Biochemist: Which surface does this antibody Fv cover on its target, a bacterial DUF1768 domain-containing protein?

The target sequence is MGTIYFYKVNEDYGCFSNFSPHPFVLDGKRWPTSEHYFQAQKFFPTTPEYAEQIRLTLSPMKAANMGRSRKHPIRSDWEEQKDIVMKKAVLAKFQTHKDIRDTLISTGESILVEKTTSDFYWGCGRDGTGLNKLGLILMEIRANLK

The starting Fv is VH: QVQLQHSGGGLEQPGGSLRISCAASGFTFRIYDMSWVRQAPGKGLQWVSTILTLDGETHYADSVRGRFTVSRDTSKNMVYLQMNSLRVEDTALYYCVKEGFGFDFWGQGTLVTVSS VL: DIQMTQSPATLSVSPGETVTLSCRASQSISSALAWYRHKAGQAPMILVSGASFRASGAPARFSGSGYGTEFTLTITSLQSEDFAVYYCLQDNYDTVTFGQGTKVEVK

The predicted pose of the binder on its target:
Amino acid sequence: MGTIYFYKVNEDYGCFSNFSPHPFVLDGKRWPTSEHYFQAQKFFPTTPEYAEQIRLTLSPMKAANMGRSRKHPIRSDWEEQKDIVMKKAVLAKFQTHKDIRDTLISTGESILVEKTTSDFYWGCGRDGTGLNKLGLILMEIRANLK
Amino acid sequence: QVQLQHSGGGLEQPGGSLRISCAASGFTFRIYDMSWVRQAPGKGLQWVSTILTLDGETHYADSVRGRFTVSRDTSKNMVYLQMNSLRVEDTALYYCVKEGFGFDFWGQGTLVTVSS
Amino acid sequence: DIQMTQSPATLSVSPGETVTLSCRASQSISSALAWYRHKAGQAPMILVSGASFRASGAPARFSGSGYGTEFTLTITSLQSEDFAVYYCLQDNYDTVTFGQGTKVEVK
């Protein structure tokens, strides 16, 4: 296998998306998606009630929008923490669900790339030059799950 | 244990006003959005309004916007629905609802009847 | 606003049967769908949230699936308390929309 691109939840390898509906328990609480956890962690400890609102929304799209809101301050160390937070969420998700864990392992040594247009940090961006941090996290987790 | 205790229902004439209320206990009230949902006789469930916890933003169904006002008193753990310019079609059982993962806990409802 | 369409409108079945109820959204709501059982004289009970996550306290015979615009609720081995009206609900946007309901009645 060469390179696997993933993006939409309803497509092949859609379970790699942070929007995939694969709930898990982390920090003693249930999270509907890894997106919910990622966005909520922006607001601990500064606005913990807003973080709880994000966790409780049904929609990962609404969670993402709430995480981008400028009405509430984000934690001052967010840029140092965001990769750690993403890895923690994605690991918990794949440890919880055997079916998607098996899918991740089945990709073997393939390069995993989130096919994004405007996100150059987590995905590849429209010209393919993005950092693909989500893909890198998935490949690291795949290696550790074997 | 989550409890949502209703009060304030009753009979009104068209054009009148009524306030219904809901006392909440058994959860940290200030962190959950609260909603009102109603069911008219012989009809399905209809969302009425939501009050968001942190910024107090309110949202309304089109059928009640401009006539109904949702509010909360965090110090008393109370949710209110002020219903003005009542119409016969506002006759329904009104539920106070806690919003967690969906509308996860519902009160027993209070009946509002609007008739001449 | 998002329109939620449930089918069938009414389903006549016997206890012990397995049934599948459908809910369609007029535009994508991703996984932001919940299912409720509403028995006469009682408050609605949440069964499934996030399209496929069984709610705490909901019996194991209930399962949900779907993403985007097409969603189903499956009830295996219907019990007497399952003869009720079932609603789907979307909460992906600023407004909340219920489907019109599916009545499950005894044959």

Structural biologist: The site of interest is mostly helix and loop, mixing charged, polar and hydrophobic side chains. All structures and binding outcomes here are computed predictions, not measurements. HC and LC mark the binder's heavy and light chains, and residues without either label belong to the target. Numbering is sequential along each chain.

Biochemist: Call the best design so far the template. How do HC I31D and HC D55A compare with the starting one?

Structural biologist: The start has no reliable pose, so the old contacts are unknown. The variant probably underperforms it. Its placement is also uncertain, leaving no structural explanation.

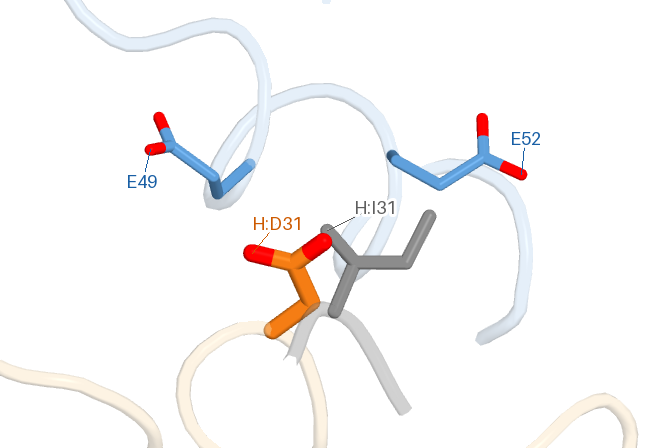
HC I31D near target E49 and E52, with the old side chain gray, the new one orange and target residues blue. In every panel, a dashed line is a polar contact in that particular model; the discussion ignores those that don't recur across predictions.

Biochemist: Does LC N92L, in CDR-L3, weaken binding?

Structural biologist: The asparagine has no assignable partners. Yes, predicted binding weakens. Losing a polar amide may matter, but there is no dependable pose to support that.

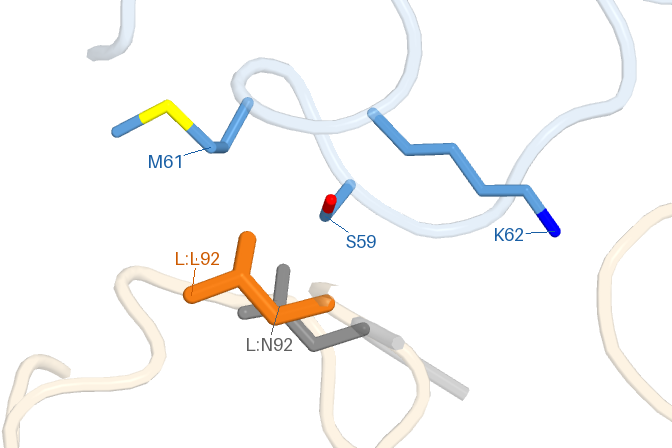
LC N92L near target S59, M61 and K62.

Biochemist: Say whether HC L54Q, LC S31Y and LC L33F raise binding.

Structural biologist: Again the old contacts are unknown. They don't; they lower predicted binding. The pose stays unresolved, and the start remains the template.

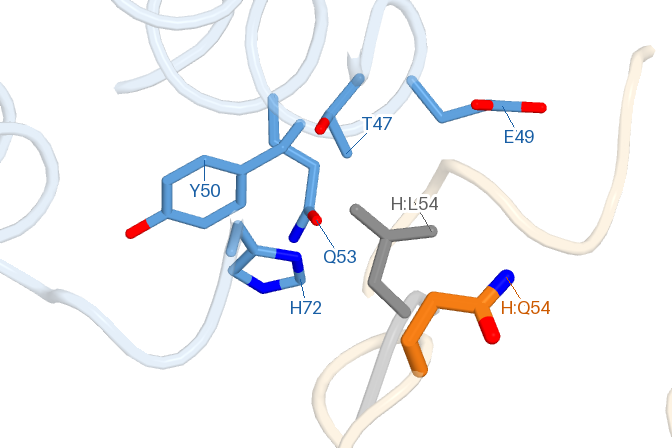
HC L54Q near target E49, Y50, Q53 and H72.

Biochemist: Any benefit from HC F101Y, LC S30T and LC Y93W?

Structural biologist: None of the original residues can be placed on the target. Yes, a large predicted benefit, and this becomes the template. A defined pose emerges: HC Y101 lies against P32, T57 and L58 and forms a backbone-to-backbone hydrogen bond with L56. LC T30 meets F19, P60 and M61, while LC W93 covers M61 and N65. Burying this largely hydrophobic surface plausibly helps, though no single mutation can take the credit.

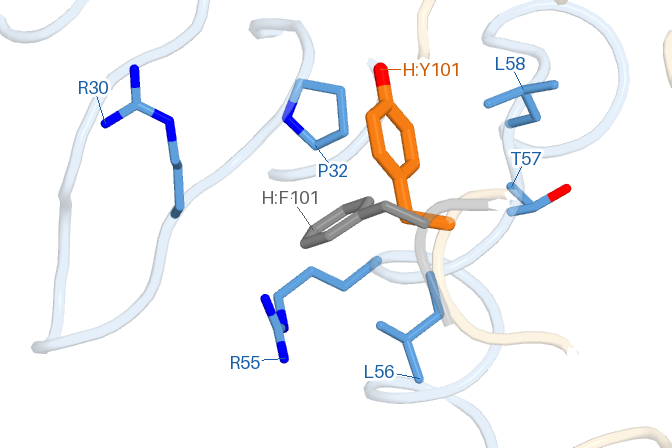
HC F101Y near target P32, L56, T57 and L58.

Biochemist: With HC D33F, LC S31L and LC A32N, is the binder stronger or weaker?

Structural biologist: HC D33 grazes Q53, LC S31 brushes P21, L58 and P60, and LC A32 rests on L58 and S59. It is predicted to be much weaker. HC F33 reaches T57, K62 and M66, LC L31 meets V9, F19 and P60, and LC N32 hydrogen-bonds to S59. However, LC T30 loses F19 and P60, and LC F53 loses R30, suggesting that the larger side chains displace the binder.

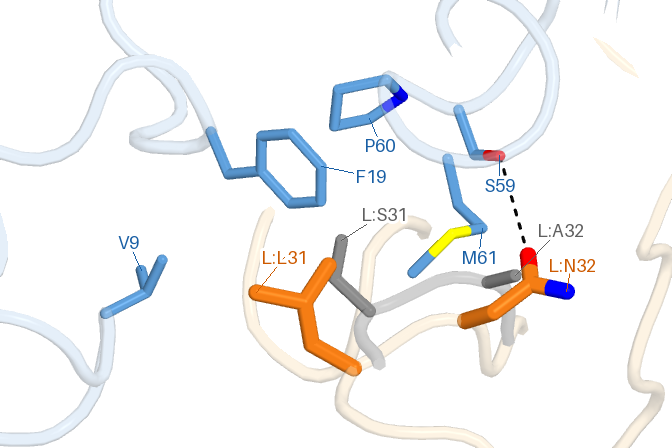
LC S31L and LC A32N near target V9, F19, S59, P60 and M61, with the old binder overlaid on the new pose.

Biochemist: Do LC F53M and LC V96I make binding tighter or looser?

Structural biologist: LC F53 sits against P23 and R30, while LC V96 has no consistent partner. Tighter, by prediction, so both carry forward. LC M53 keeps those contacts, and LC I96 still has none. Elsewhere, K62 gains a salt bridge from LC D91 and a backbone hydrogen bond from LC W93. The light chain may be settling into a better fit.

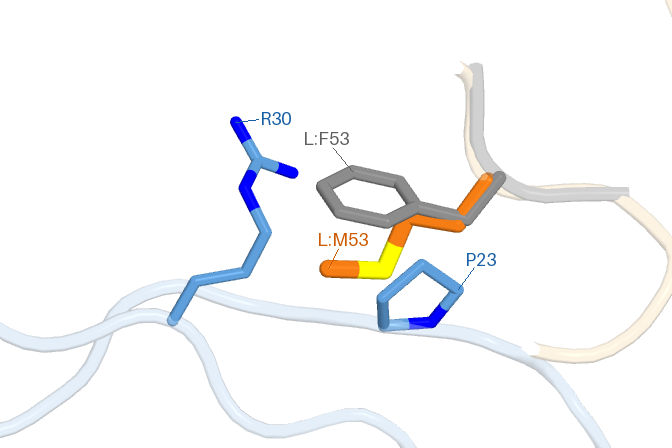
LC F53M near target P23 and R30.

Biochemist: How does HC L54V, in CDR-H2, compare with the template?

Structural biologist: The leucine nestles against Y50, Q53 and H72. The variant probably matches the template, which stays. The shorter valine only skims Q53 and H72, so that packing seems to contribute little.

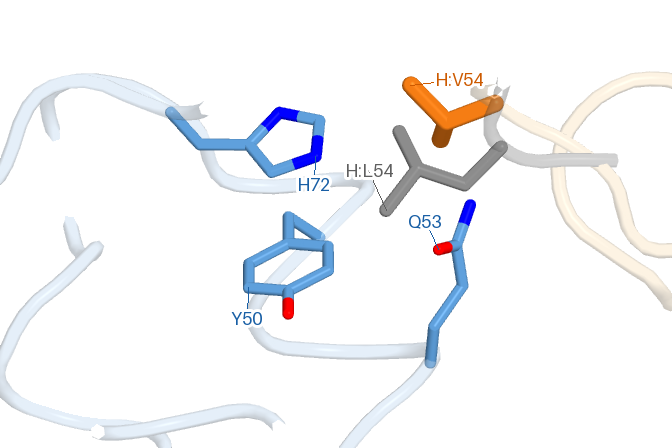
HC L54V near target Y50, Q53 and H72.

Biochemist: Does LC N92Q weaken binding?

Structural biologist: The asparagine hydrogen-bonds to S59 through both backbone and side chain. No, predicted binding strengthens, and the mutation is kept. Glutamine retains only the side-chain bond. The HC Y101 bond to L56, the LC D91 salt bridge and the LC W93 contact with N65 also disappear. A longer amide may reach S59 more comfortably, but the contacts don't explain the gain.

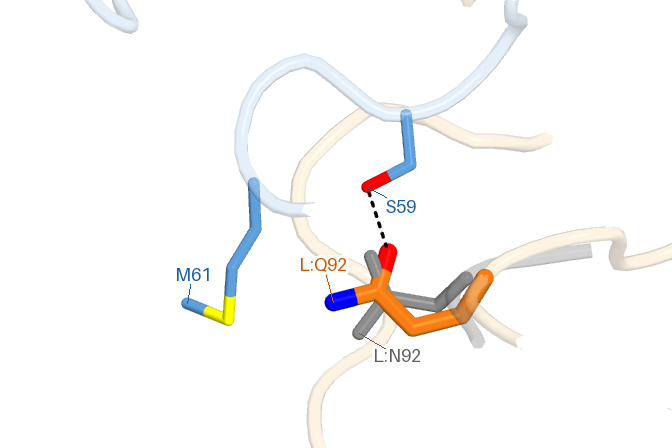
LC N92Q near target S59 and M61.

Biochemist: Say whether the next step, HC D33N, HC Y101P and LC S52R, raises binding.

Structural biologist: HC D33 grazes Q53, HC Y101 covers P32 and L56 through L58, and LC S52 brushes P21. It does in the prediction, and all three join the template. HC N33 still grazes Q53, HC P101 keeps only L56, and LC R52 leans on P21. HC I31 gains E49, LC M53 gains P32 and the LC D91 salt bridge returns, although some packing on Q53 and L58 goes. Proline might stiffen CDR-H3, but its contribution isn't isolated.

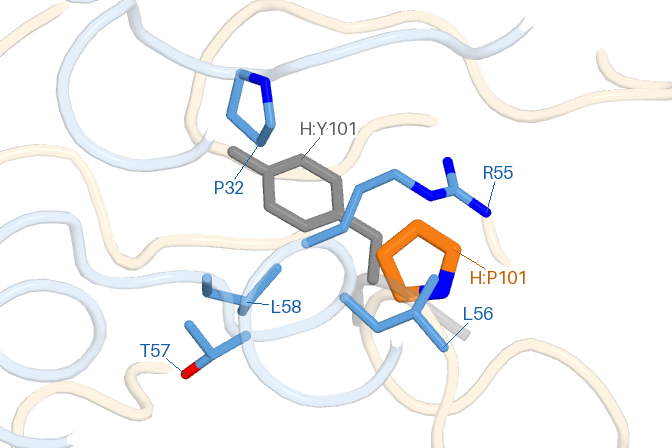
HC Y101P near target P32, L56, T57 and L58.

Biochemist: Any benefit from HC G100W, HC P101L and LC W93Y?

Structural biologist: HC G100 skims L56, HC P101 rests on it, and LC W93 contacts M61 and K62. None; the set is a predicted liability. Both new HC residues cover L56, HC L101 adds P32 and a backbone bond to L56, and LC Y93 preserves the old contacts. Extra bulk may strain CDR-H3.

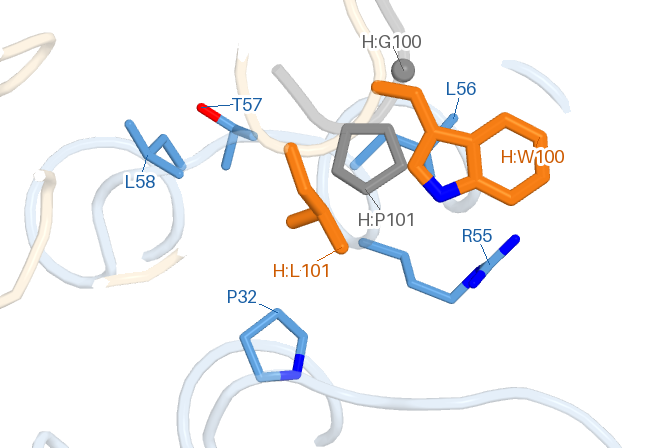
HC G100W and HC P101L near target P32, L56 and L58.

Biochemist: Do HC G100P, LC G50P and LC D91G give a stronger binder or a weaker one?

Structural biologist: The glycines lightly touch L56 and L58, respectively, and LC D91 pairs with K62. Neither; predicted binding is about equal, so the template stands. HC P100 meets L56, LC P50 meets P32, and LC G91 just brushes L58 and S59. LC D94 takes over the K62 salt bridge, perhaps compensating.

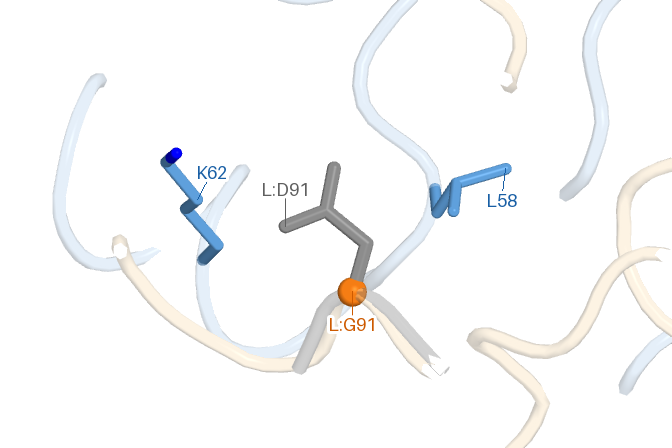
LC D91G near target L58 and K62.

Biochemist: Is binding tighter or looser with LC A32V and LC D91E?

Structural biologist: The alanine sits on L58 and S59, and the aspartate pairs with K62. Far looser, the prediction says, and no reliable pose remains. Both side chains grow while charge is conserved, so crowding is a plausible cause.

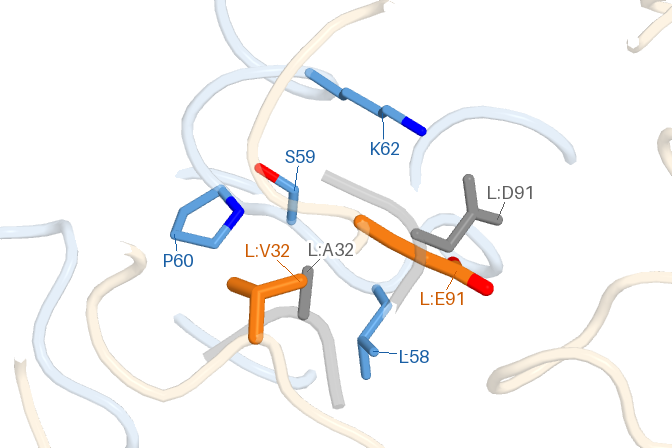
LC A32V and LC D91E near target L58, S59, P60 and K62.

Biochemist: How does HC G100Y alone compare with the template?

Structural biologist: The glycine only just reaches L56. The variant probably underperforms. Tyrosine covers L56, and HC P101 and LC D91 gain L58, so the cost isn't lost contact. Since tryptophan here accompanies a decline and proline doesn't, the loop may accommodate large aromatics poorly.

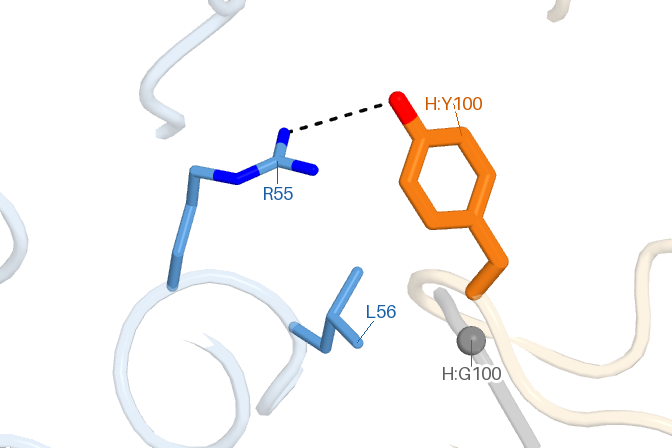
HC G100Y near target R55 and L56.

Biochemist: Does LC L89F weaken binding?

Structural biologist: The leucine makes glancing contact with L58. No, predicted binding looks unaffected, and the template stays. Phenylalanine presses against L58, but the LC D91 salt bridge is lost, so the effects may cancel.

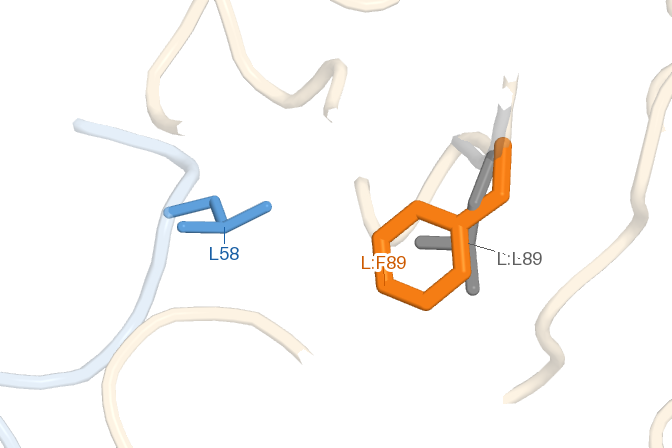
LC L89F near target L58.

Biochemist: Say whether HC D55N, HC G102D and LC W93E raise binding.

Structural biologist: HC D55 brushes K71, HC G102 skims L56 and L58, and LC W93 covers M61 with a backbone bond to K62. They don't; modelled binding falls. HC N55 loses contact, HC D102 meets L58, and LC E93 keeps the bond but gives up M61. Among other shifts, HC P101 leaves L56. Placing charges beside hydrophobic residues may be the cost.

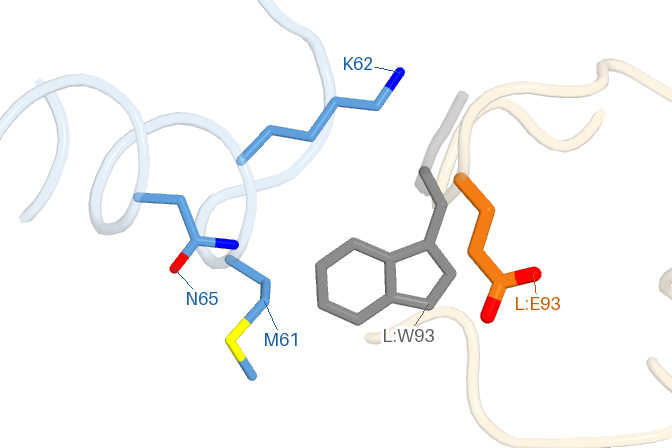
LC W93E near target M61, K62 and N65.

Biochemist: Any benefit from HC Y32M and LC T30I?

Structural biologist: HC Y32 lies on L56, and LC T30 on P60 and M61. None; this step is a large predicted liability. Both replacements keep those partners, and LC I30 adds F19, but HC I31 loses its backbone hydrogen bond to Q53. CDR-H1 may shift, though that hardly explains so large a drop.

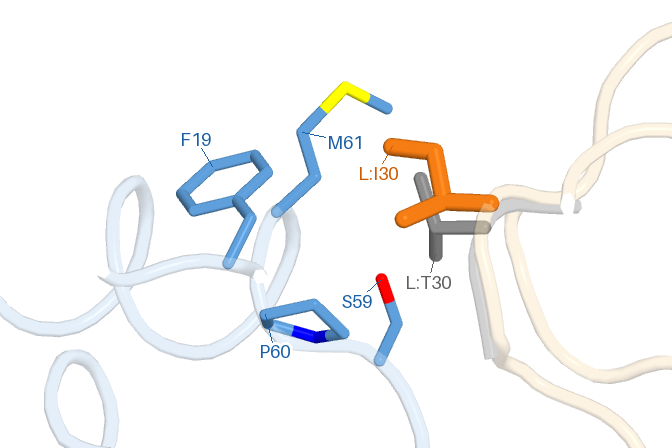
LC T30I near target F19, S59, P60 and M61.

Biochemist: Which design comes out best?

Structural biologist: The one carrying HC D33N and F101P with LC S30T, S52R, F53M, N92Q, Y93W and V96I. It has a confidently modelled interface and is predicted to bind far better than the start.

Its sequence is VH: QVQLQHSGGGLEQPGGSLRISCAASGFTFRIYNMSWVRQAPGKGLQWVSTILTLDGETHYADSVRGRFTVSRDTSKNMVYLQMNSLRVEDTALYYCVKEGPGFDFWGQGTLVTVSS VL: DIQMTQSPATLSVSPGETVTLSCRASQSITSALAWYRHKAGQAPMILVSGARMRASGAPARFSGSGYGTEFTLTITSLQSEDFAVYYCLQDQWDTITFGQGTKVEVK

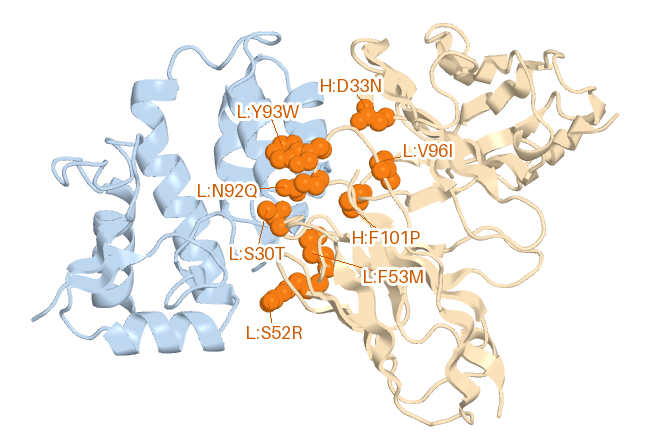
The final complex, with the target pale blue, the binder pale orange and side chains differing from the start as orange spheres.

Biochemist: So what does this target want from a binder?

Structural biologist: The predictions favor a close fit along L56 through K62. HC Y32 and HC P101 put rings against L56, small LC A32 fits over L58 and S59, and LC Q92 offers S59 an amide. LC T30 and aromatic LC W93 cover M61, while an acid, LC D91, pairs with K62.

Around that core, flexible LC M53 spans P23, R30 and P32, and LC R52 and framework LC Y67 lie against P21. HC I31 makes a backbone hydrogen bond to Q53, and salt bridges join HC R30 to E49 and HC E57 to K71. HC position 54 accepts leucine or valine.

The predictions disfavor large aromatics at HC 100. Less certainly, because the mutations come in groups, they argue against enlarging LC A32, putting acids at HC 102 and LC 93, or combining HC Y32M with LC T30I. Added contact alone is a poor guide to predicted binding.